# Edits to a minibinder against a Paenibacillus MpsC domain protein

The target was the Na+-translocating membrane potential-generating system MpsC domain-containing protein from Paenibacillus.

Target sequence: MCDSKMNKLIADICVLARSISKSTDGAIRIDVDYASHVDLFTVRVYKGQDTVSAIIWEDVYLDGVNKTVISDLTKIKNKIVEFLVAGEIDFTQLFVGSKGSKDMYFLIDRHHSIQKGKSGPK

Starting minibinder: GKLKELDDEKAAEVVREFLNNDEAEVKVLRREYGKMIHYRIKIRYRVDDRLYSVAIDLIVEDGEVTVYRLWGDERTQRMLAELGEKLAERLRN

Structure prediction before any mutation:
Amino acid sequence: MCDSKMNKLIADICVLARSISKSTDGAIRIDVDYASHVDLFTVRVYKGQDTVSAIIWEDVYLDGVNKTVISDLTKIKNKIVEFLVAGEIDFTQLFVGSKGSKDMYFLIDRHHSIQKGKSGPK
Amino acid sequence: GKLKELDDEKAAEVVREFLNNDEAEVKVLRREYGKMIHYRIKIRYRVDDRLYSVAIDLIVEDGEVTVYRLWGDERTQRMLAELGEKLAERLRN
């Protein structure tokens, strides 16, 4: 079994996807998918209950032909970690980061504190 | 017969005509796995100020083109199935 950077990055992304959903109380949802038939890893990010417009949609082939797999997965991980680190979420910067993929969607700039639980104000 | 290839421009032509939407954005991912070719046709389009992000996966193998997977919410599934067949037809012709 390959015990590589690739597998660790995939595992980290999956854990972060769950952790971010919990820490933002569903304000950011991250869906991960692995299509074993074609060895393709997909990460989609949605705002809240929106099932229509992904604010991030990244696809990474894991098949050894993709020479940038580590870089691609690292960029995905870095993009989604920003939701945990910043005290506020800037959706316009997230879409600017994906603009190189032709996903030309911008949200109104706004700031949110990271939700820490249900007992205090957020 | 001989199968064609889809690229961003050819797929966009099919998608824009089908949706009647000249502003639909289309990106094609294509990867060969021996005798099989996988396509993912990623589509973003706007209807009534709503932006849709969807995709269609096609598999080309042994001269056959199969609409393998539809990526979209429940409201878009029938449309994506029909569009997937139009894209597959373009690969056949």

Nothing was measured in the laboratory, and all structures and outcomes are computed predictions.

## L29V and R31K

With L29V and R31K in place, the binder was predicted to bind far more weakly than the starting design. On the binder's first strand, L29 had rested against target D59, while R31 lay on target Y61 and formed a salt bridge with D63. Valine shortens the first side chain, and lysine keeps the charge of the second but lacks its flat guanidinium group. No reliable complex emerged, and the two effects could not be separated.

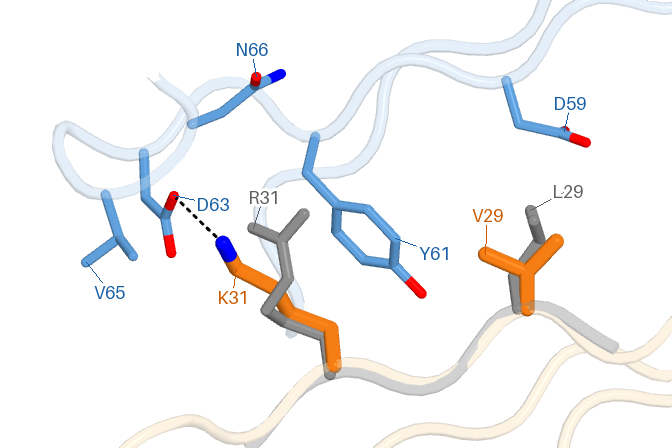
L29V and R31K near target D59, Y61 and D63, with old side chains in gray, new ones in orange and target residues in blue. The close-ups each come from a single predicted structure, whose polar contacts are dashed; the text counts only contacts that most of the models share.

## R31H

The prediction for R31H was improved binding. Histidine gave up the salt bridge but hydrogen-bonded to target D63 and packed against Y61, D63 and V65, while binder Y33 gained a contact with target D39. A compact polar ring may suit this patch better than a long, flexible cation. This variant became the incumbent.

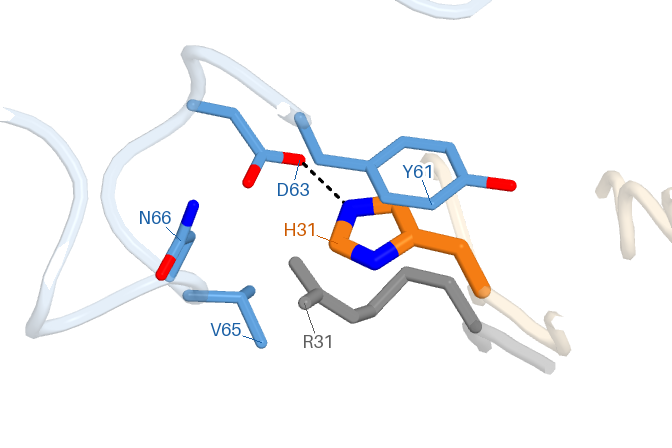
R31H beside target Y61, D63, V65 and N66.

## W71Y

The W71Y variant probably bound less well than the incumbent, according to the prediction. From the binder's fourth strand, W71 had covered target D33, T42, R44 and W57. Tyrosine retained only W57, and the pose moved. The broader indole ring appeared necessary to span this part of the target's sheet.

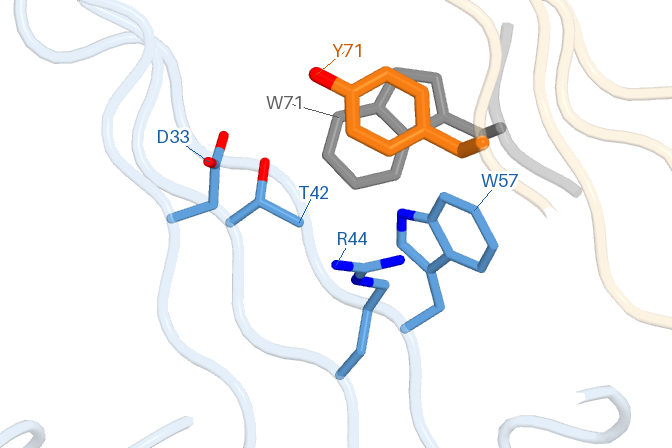
W71Y with target D33, T42, R44 and W57.

## V54I and A55K

Predicted binding deteriorated sharply after V54I and A55K, and no dependable pose was obtained. On the binder's third strand, V54 had only grazed target W57, whereas A55 packed against it. A long, charged lysine could crowd the indole where a methyl group had fitted, although the added bulk of isoleucine may also have contributed.

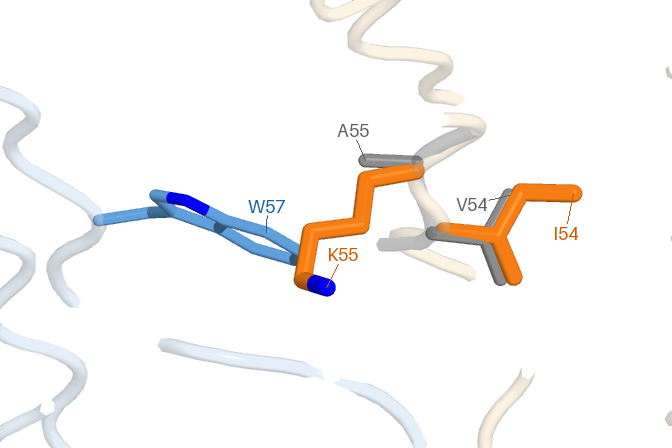
V54I and A55K near target W57, with the variant laid onto the earlier design's pose.

## L29I

When L29I was applied, expected binding went down. Isoleucine kept the leucine's contact with target D59 and added one with Y61, but the binder shifted. The two side chains are equal in size, so branching closer to the backbone may have changed how the first strand sat against the target. The extra contact did not amount to a better fit.

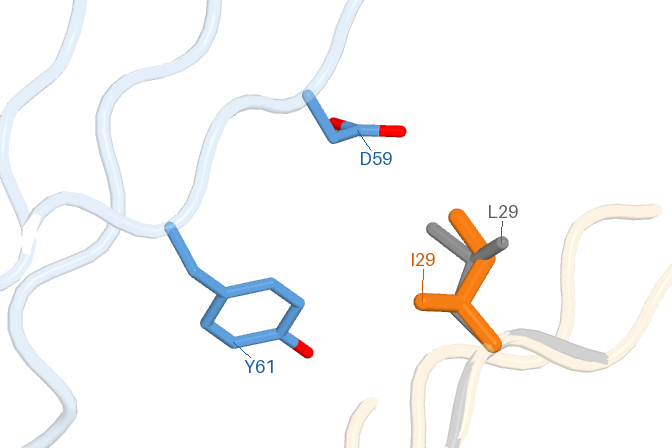
L29I with target D59 and Y61, with the old binder laid onto the new pose.

## H38F and Y52M

Carrying H38F and Y52M, the binder appeared in the model to fall far short of the incumbent. H38, on its second strand, had packed against target V38 and hydrogen-bonded to Y61, a bond that phenylalanine cannot make. Y52, on its third strand, had offered target V52 a ring that methionine lacks. The complex could not be placed with confidence, and either loss might have been responsible.

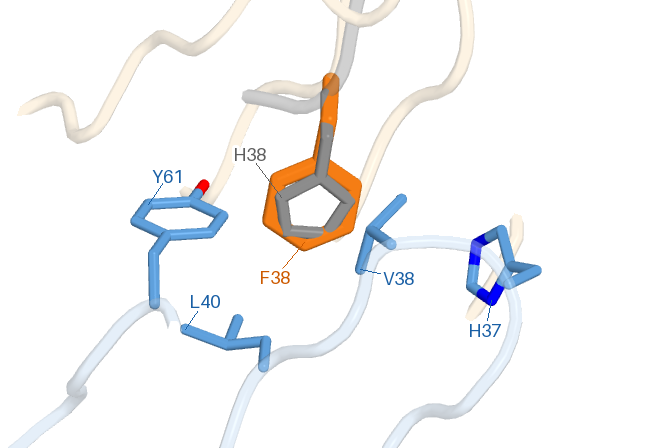
H38F among target H37, V38, L40 and Y61.

## R40N and R75L

Modelling of R40N with R75L indicated severely impaired binding, with no trustworthy pose. R40, on the binder's second strand, had hydrogen-bonded to target T42 and formed a salt bridge with D59. Asparagine has neither its reach nor its charge. Binder R75, in the second helix, had only brushed target V52, making R40N the likelier cause, though it was not tested alone.

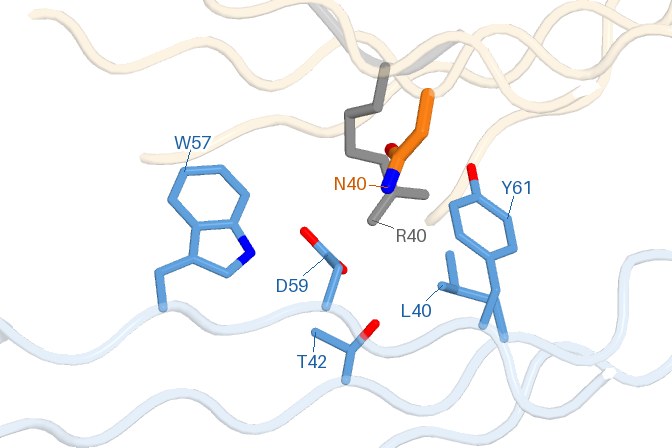
R40N facing target L40, T42, W57, D59 and Y61.

## L29A

The L29A variant was predicted to bind much more weakly. Alanine lost the contact with target D59 and scarcely reached Y61. In the shifted pose, binder Y33 hydrogen-bonded to the backbone of target V38 and binder R40 packed against D59, without making up the deficit. Together with the isoleucine result, this suggested that both the size and the shape of leucine mattered.

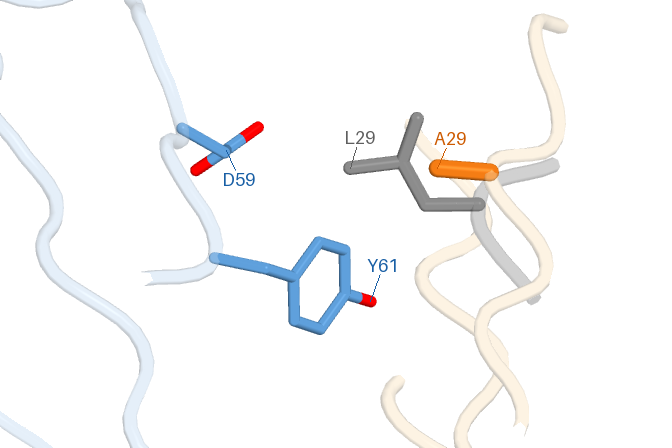
L29A near target D59 and Y61.

## M36F

Computed binding remained comparable after M36F. Phenylalanine, on the binder's second strand, lay against target H37 just as methionine had. This contact seemed to accept either a flexible or an aromatic nonpolar side chain, and the incumbent was retained.

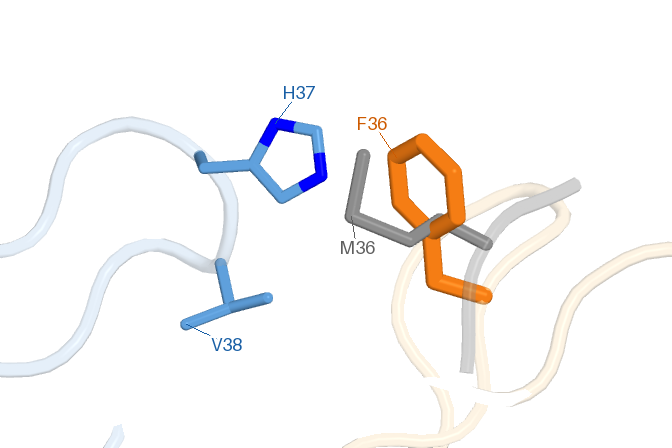
M36F beside target H37 and V38.

## R40M and W71Y

Applying R40M and W71Y together sent predicted binding steeply down. The binder moved to another surface, where M40 met target L84, and Y71 packed against target L16, S19 and V81 and hydrogen-bonded to S19. The original contacts of both positions disappeared, as did the packing of binder H31 on target D63 and binder M36 on target H37. W71Y alone had cost less, suggesting that removing the arginine's bonds to target T42 and D59 added to the damage.

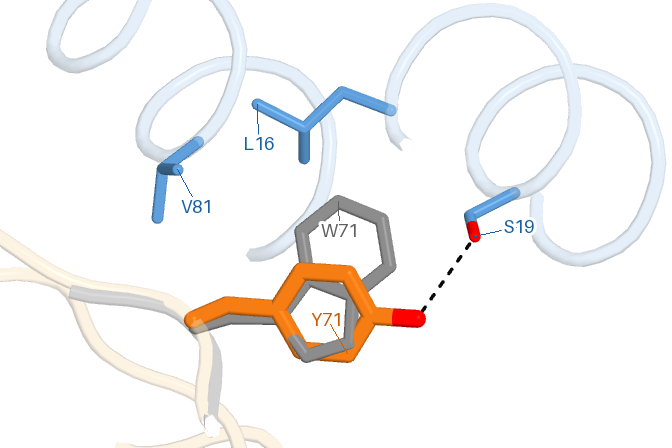
W71Y near target L16, S19 and V81, with the old binder laid onto the new pose.

## Y68F

With Y68F in place, the binder appeared to match the incumbent in predicted binding. The pose shifted, but the ring on the binder's fourth strand still rested against target H37. The tyrosine hydroxyl therefore seemed dispensable. The edit was not carried forward.

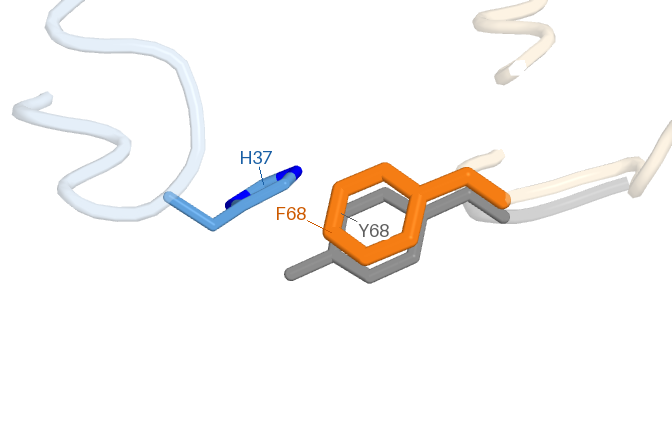
Y68F against target H37.

## Y33K and S53D

For Y33K with S53D, the model gave improved binding. On the binder's first strand, Y33 had packed against target V38, D39 and D63. Lysine kept only V38, but brought a positive charge toward this acidic region. On the third strand, binder D53 preserved the serine's backbone pairing with target V52 and its packing on A54 and W57. It also restored a hydrogen bond to the A54 backbone, present in the starting design but absent from the incumbent.

Elsewhere, binder M36 gained target V38 and binder H31 lost target V65. The charge, the hydrogen bond or both could have accounted for the gain. Both edits joined R31H in the new incumbent.

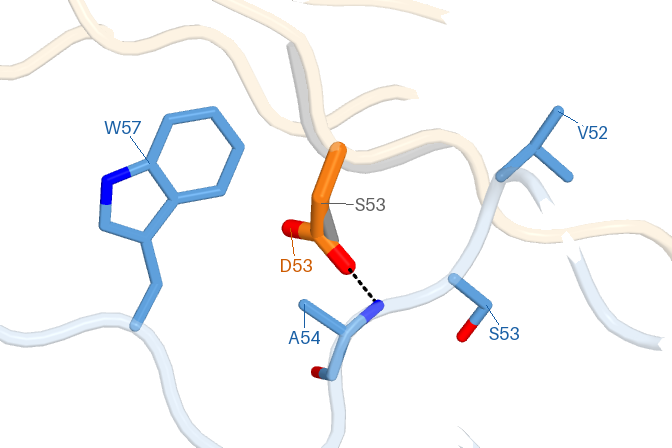
S53D with target V52, S53, A54 and W57.

## L51E

The L51E variant was expected to bind about as well as the incumbent. Leucine and glutamate, on the binder's third strand, both made only glancing contact with target V52 and S53. The position was probably too peripheral for the added charge to matter, and leucine was kept.

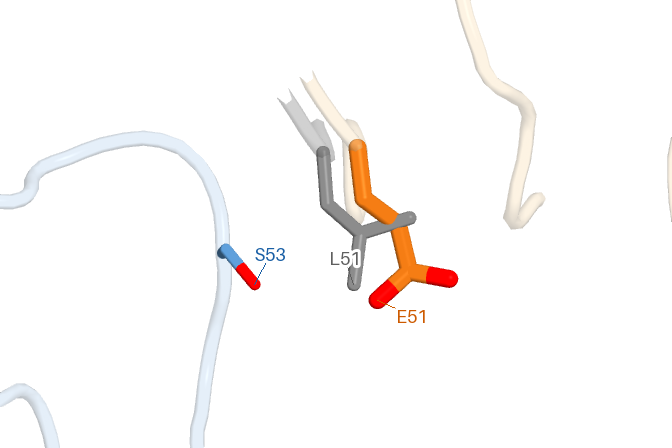
L51E near target S53.

## K42M

Modelled binding deteriorated greatly after K42M. From the binder's second strand, lysine had packed against target W57, hydrogen-bonded to its backbone and formed a salt bridge with D59. Methionine reproduced only the packing. Binder K33 also lost target V38, and new contacts of binder H31 with target V65 and binder R40 with target D59 did not compensate. As the two side chains are similar in shape, the charged amino group was most likely the critical feature.

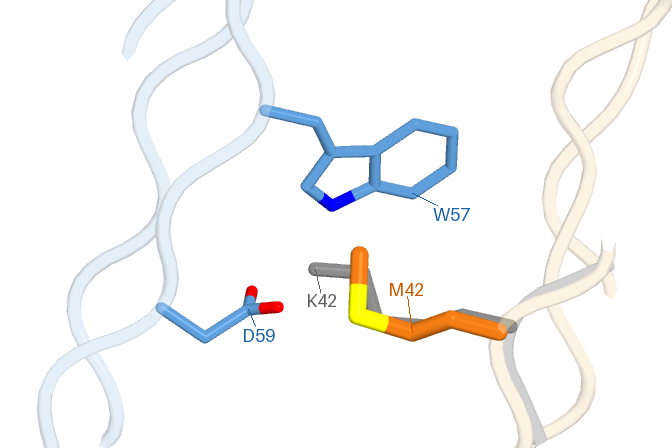
K42M with target W57 and D59.

## I56V

When I56V was applied, predicted binding stayed flat. Neither residue at this position on the binder's third strand made a persistent contact with the target, so the loss of one carbon had little apparent bearing on the interface. The incumbent was unchanged.

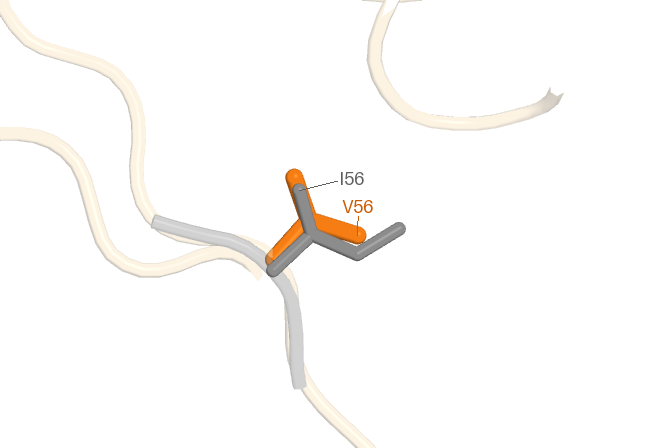
I56V, with no target residue close enough to be drawn.

## K33D

With K33D in place, the binder was predicted to underperform the incumbent. Aspartate lost the lysine's packing against target V38 and placed a negative charge near target D63. Binder H31 regained target V65, but binder D53 no longer packed against target A54. Repulsion was a plausible explanation, consistent with the earlier tolerance of neutral tyrosine and positive lysine here.

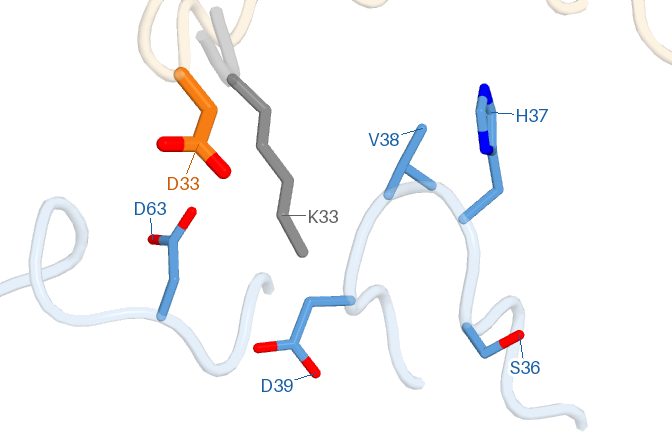
K33D near target S36, H37, V38, D39 and D63.

## M36L and I41V

The computed result for M36L with I41V was essentially unaltered binding. On the binder's second strand, methionine had packed against target H37 and V38, whereas leucine merely skimmed V38. Binder position 41 had no lasting target contact before or after. The packing at position 36 thus seemed to contribute little, and neither edit was kept.

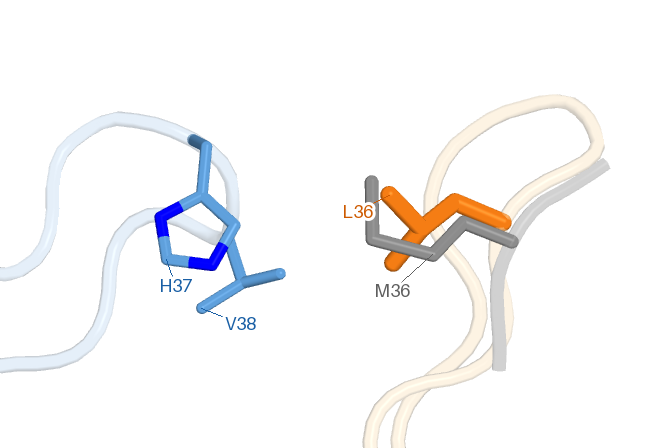
M36L beside target H37 and V38.

## L51W

The L51W variant probably bound about equally well, by the model's estimate. Despite its size, tryptophan made no more than the leucine's marginal contact with target V52 and S53. Binder H31 picked up target V65, while binder R44 lost a hydrogen bond to the backbone of target A54. As with glutamate, the position appeared indifferent to side chain chemistry, and the incumbent stood.

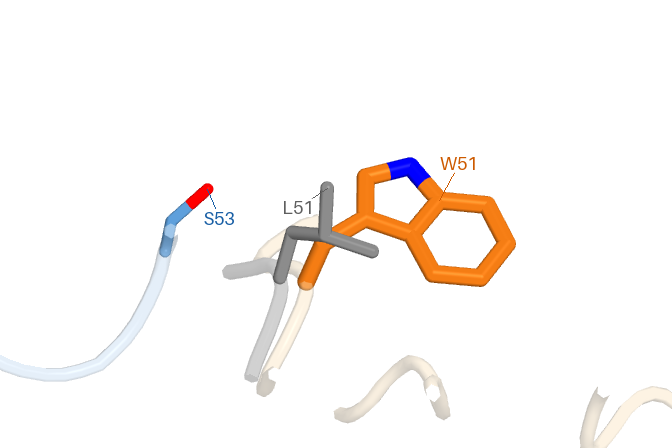
L51W near target S53.

## The final design and what the target favors

The best design carried R31H, Y33K and S53D. Its interface was modelled with confidence, and its predicted binding was far better than that of the starting design.

Final sequence: GKLKELDDEKAAEVVREFLNNDEAEVKVLRHEKGKMIHYRIKIRYRVDDRLYDVAIDLIVEDGEVTVYRLWGDERTQRMLAELGEKLAERLRN

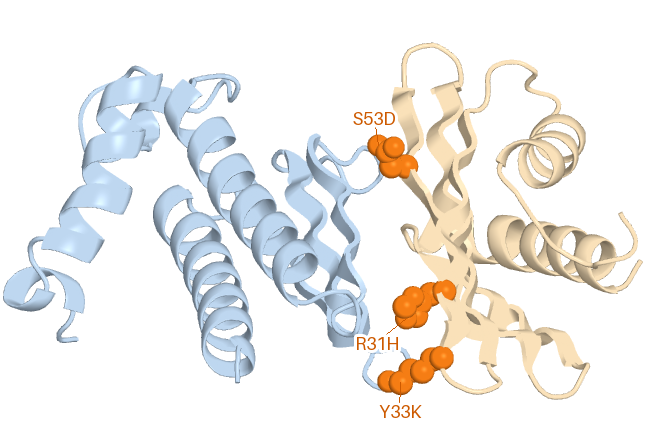
The final complex, with the target in pale blue, the binder in pale orange and side chains that differ from the start as orange spheres.

The predictions favored a binder sheet that met target W57 and D59 with both charge and close packing. Binder K42 needed its amino group to engage D59 and the W57 backbone. A long cation at binder position 40 also appeared important, although it was only changed in paired edits. Tryptophan was preferred at binder position 71, spanning target D33, T42, R44 and W57, and leucine at position 29, against target D59. Binder R69 formed a further salt bridge with target D33 but was never varied.

Near target V38, Y61 and D63, the predictions favored histidine over arginine at binder position 31 and lysine over aspartate at position 33. Along target V52 and A54, they favored backbone pairing by binder D53, whose benefit was not separated from that of K33. Paired edits gave tentative support for keeping binder H38, Y52 and a small residue at position 55. Binder positions 36, 41, 51, 56 and 68 tolerated the replacements tried, without gain.

The changes to avoid, on these predictions, were removing positive charge opposite target D59, placing an acid beside target D63, shrinking binder W71, and shortening or reshaping binder L29.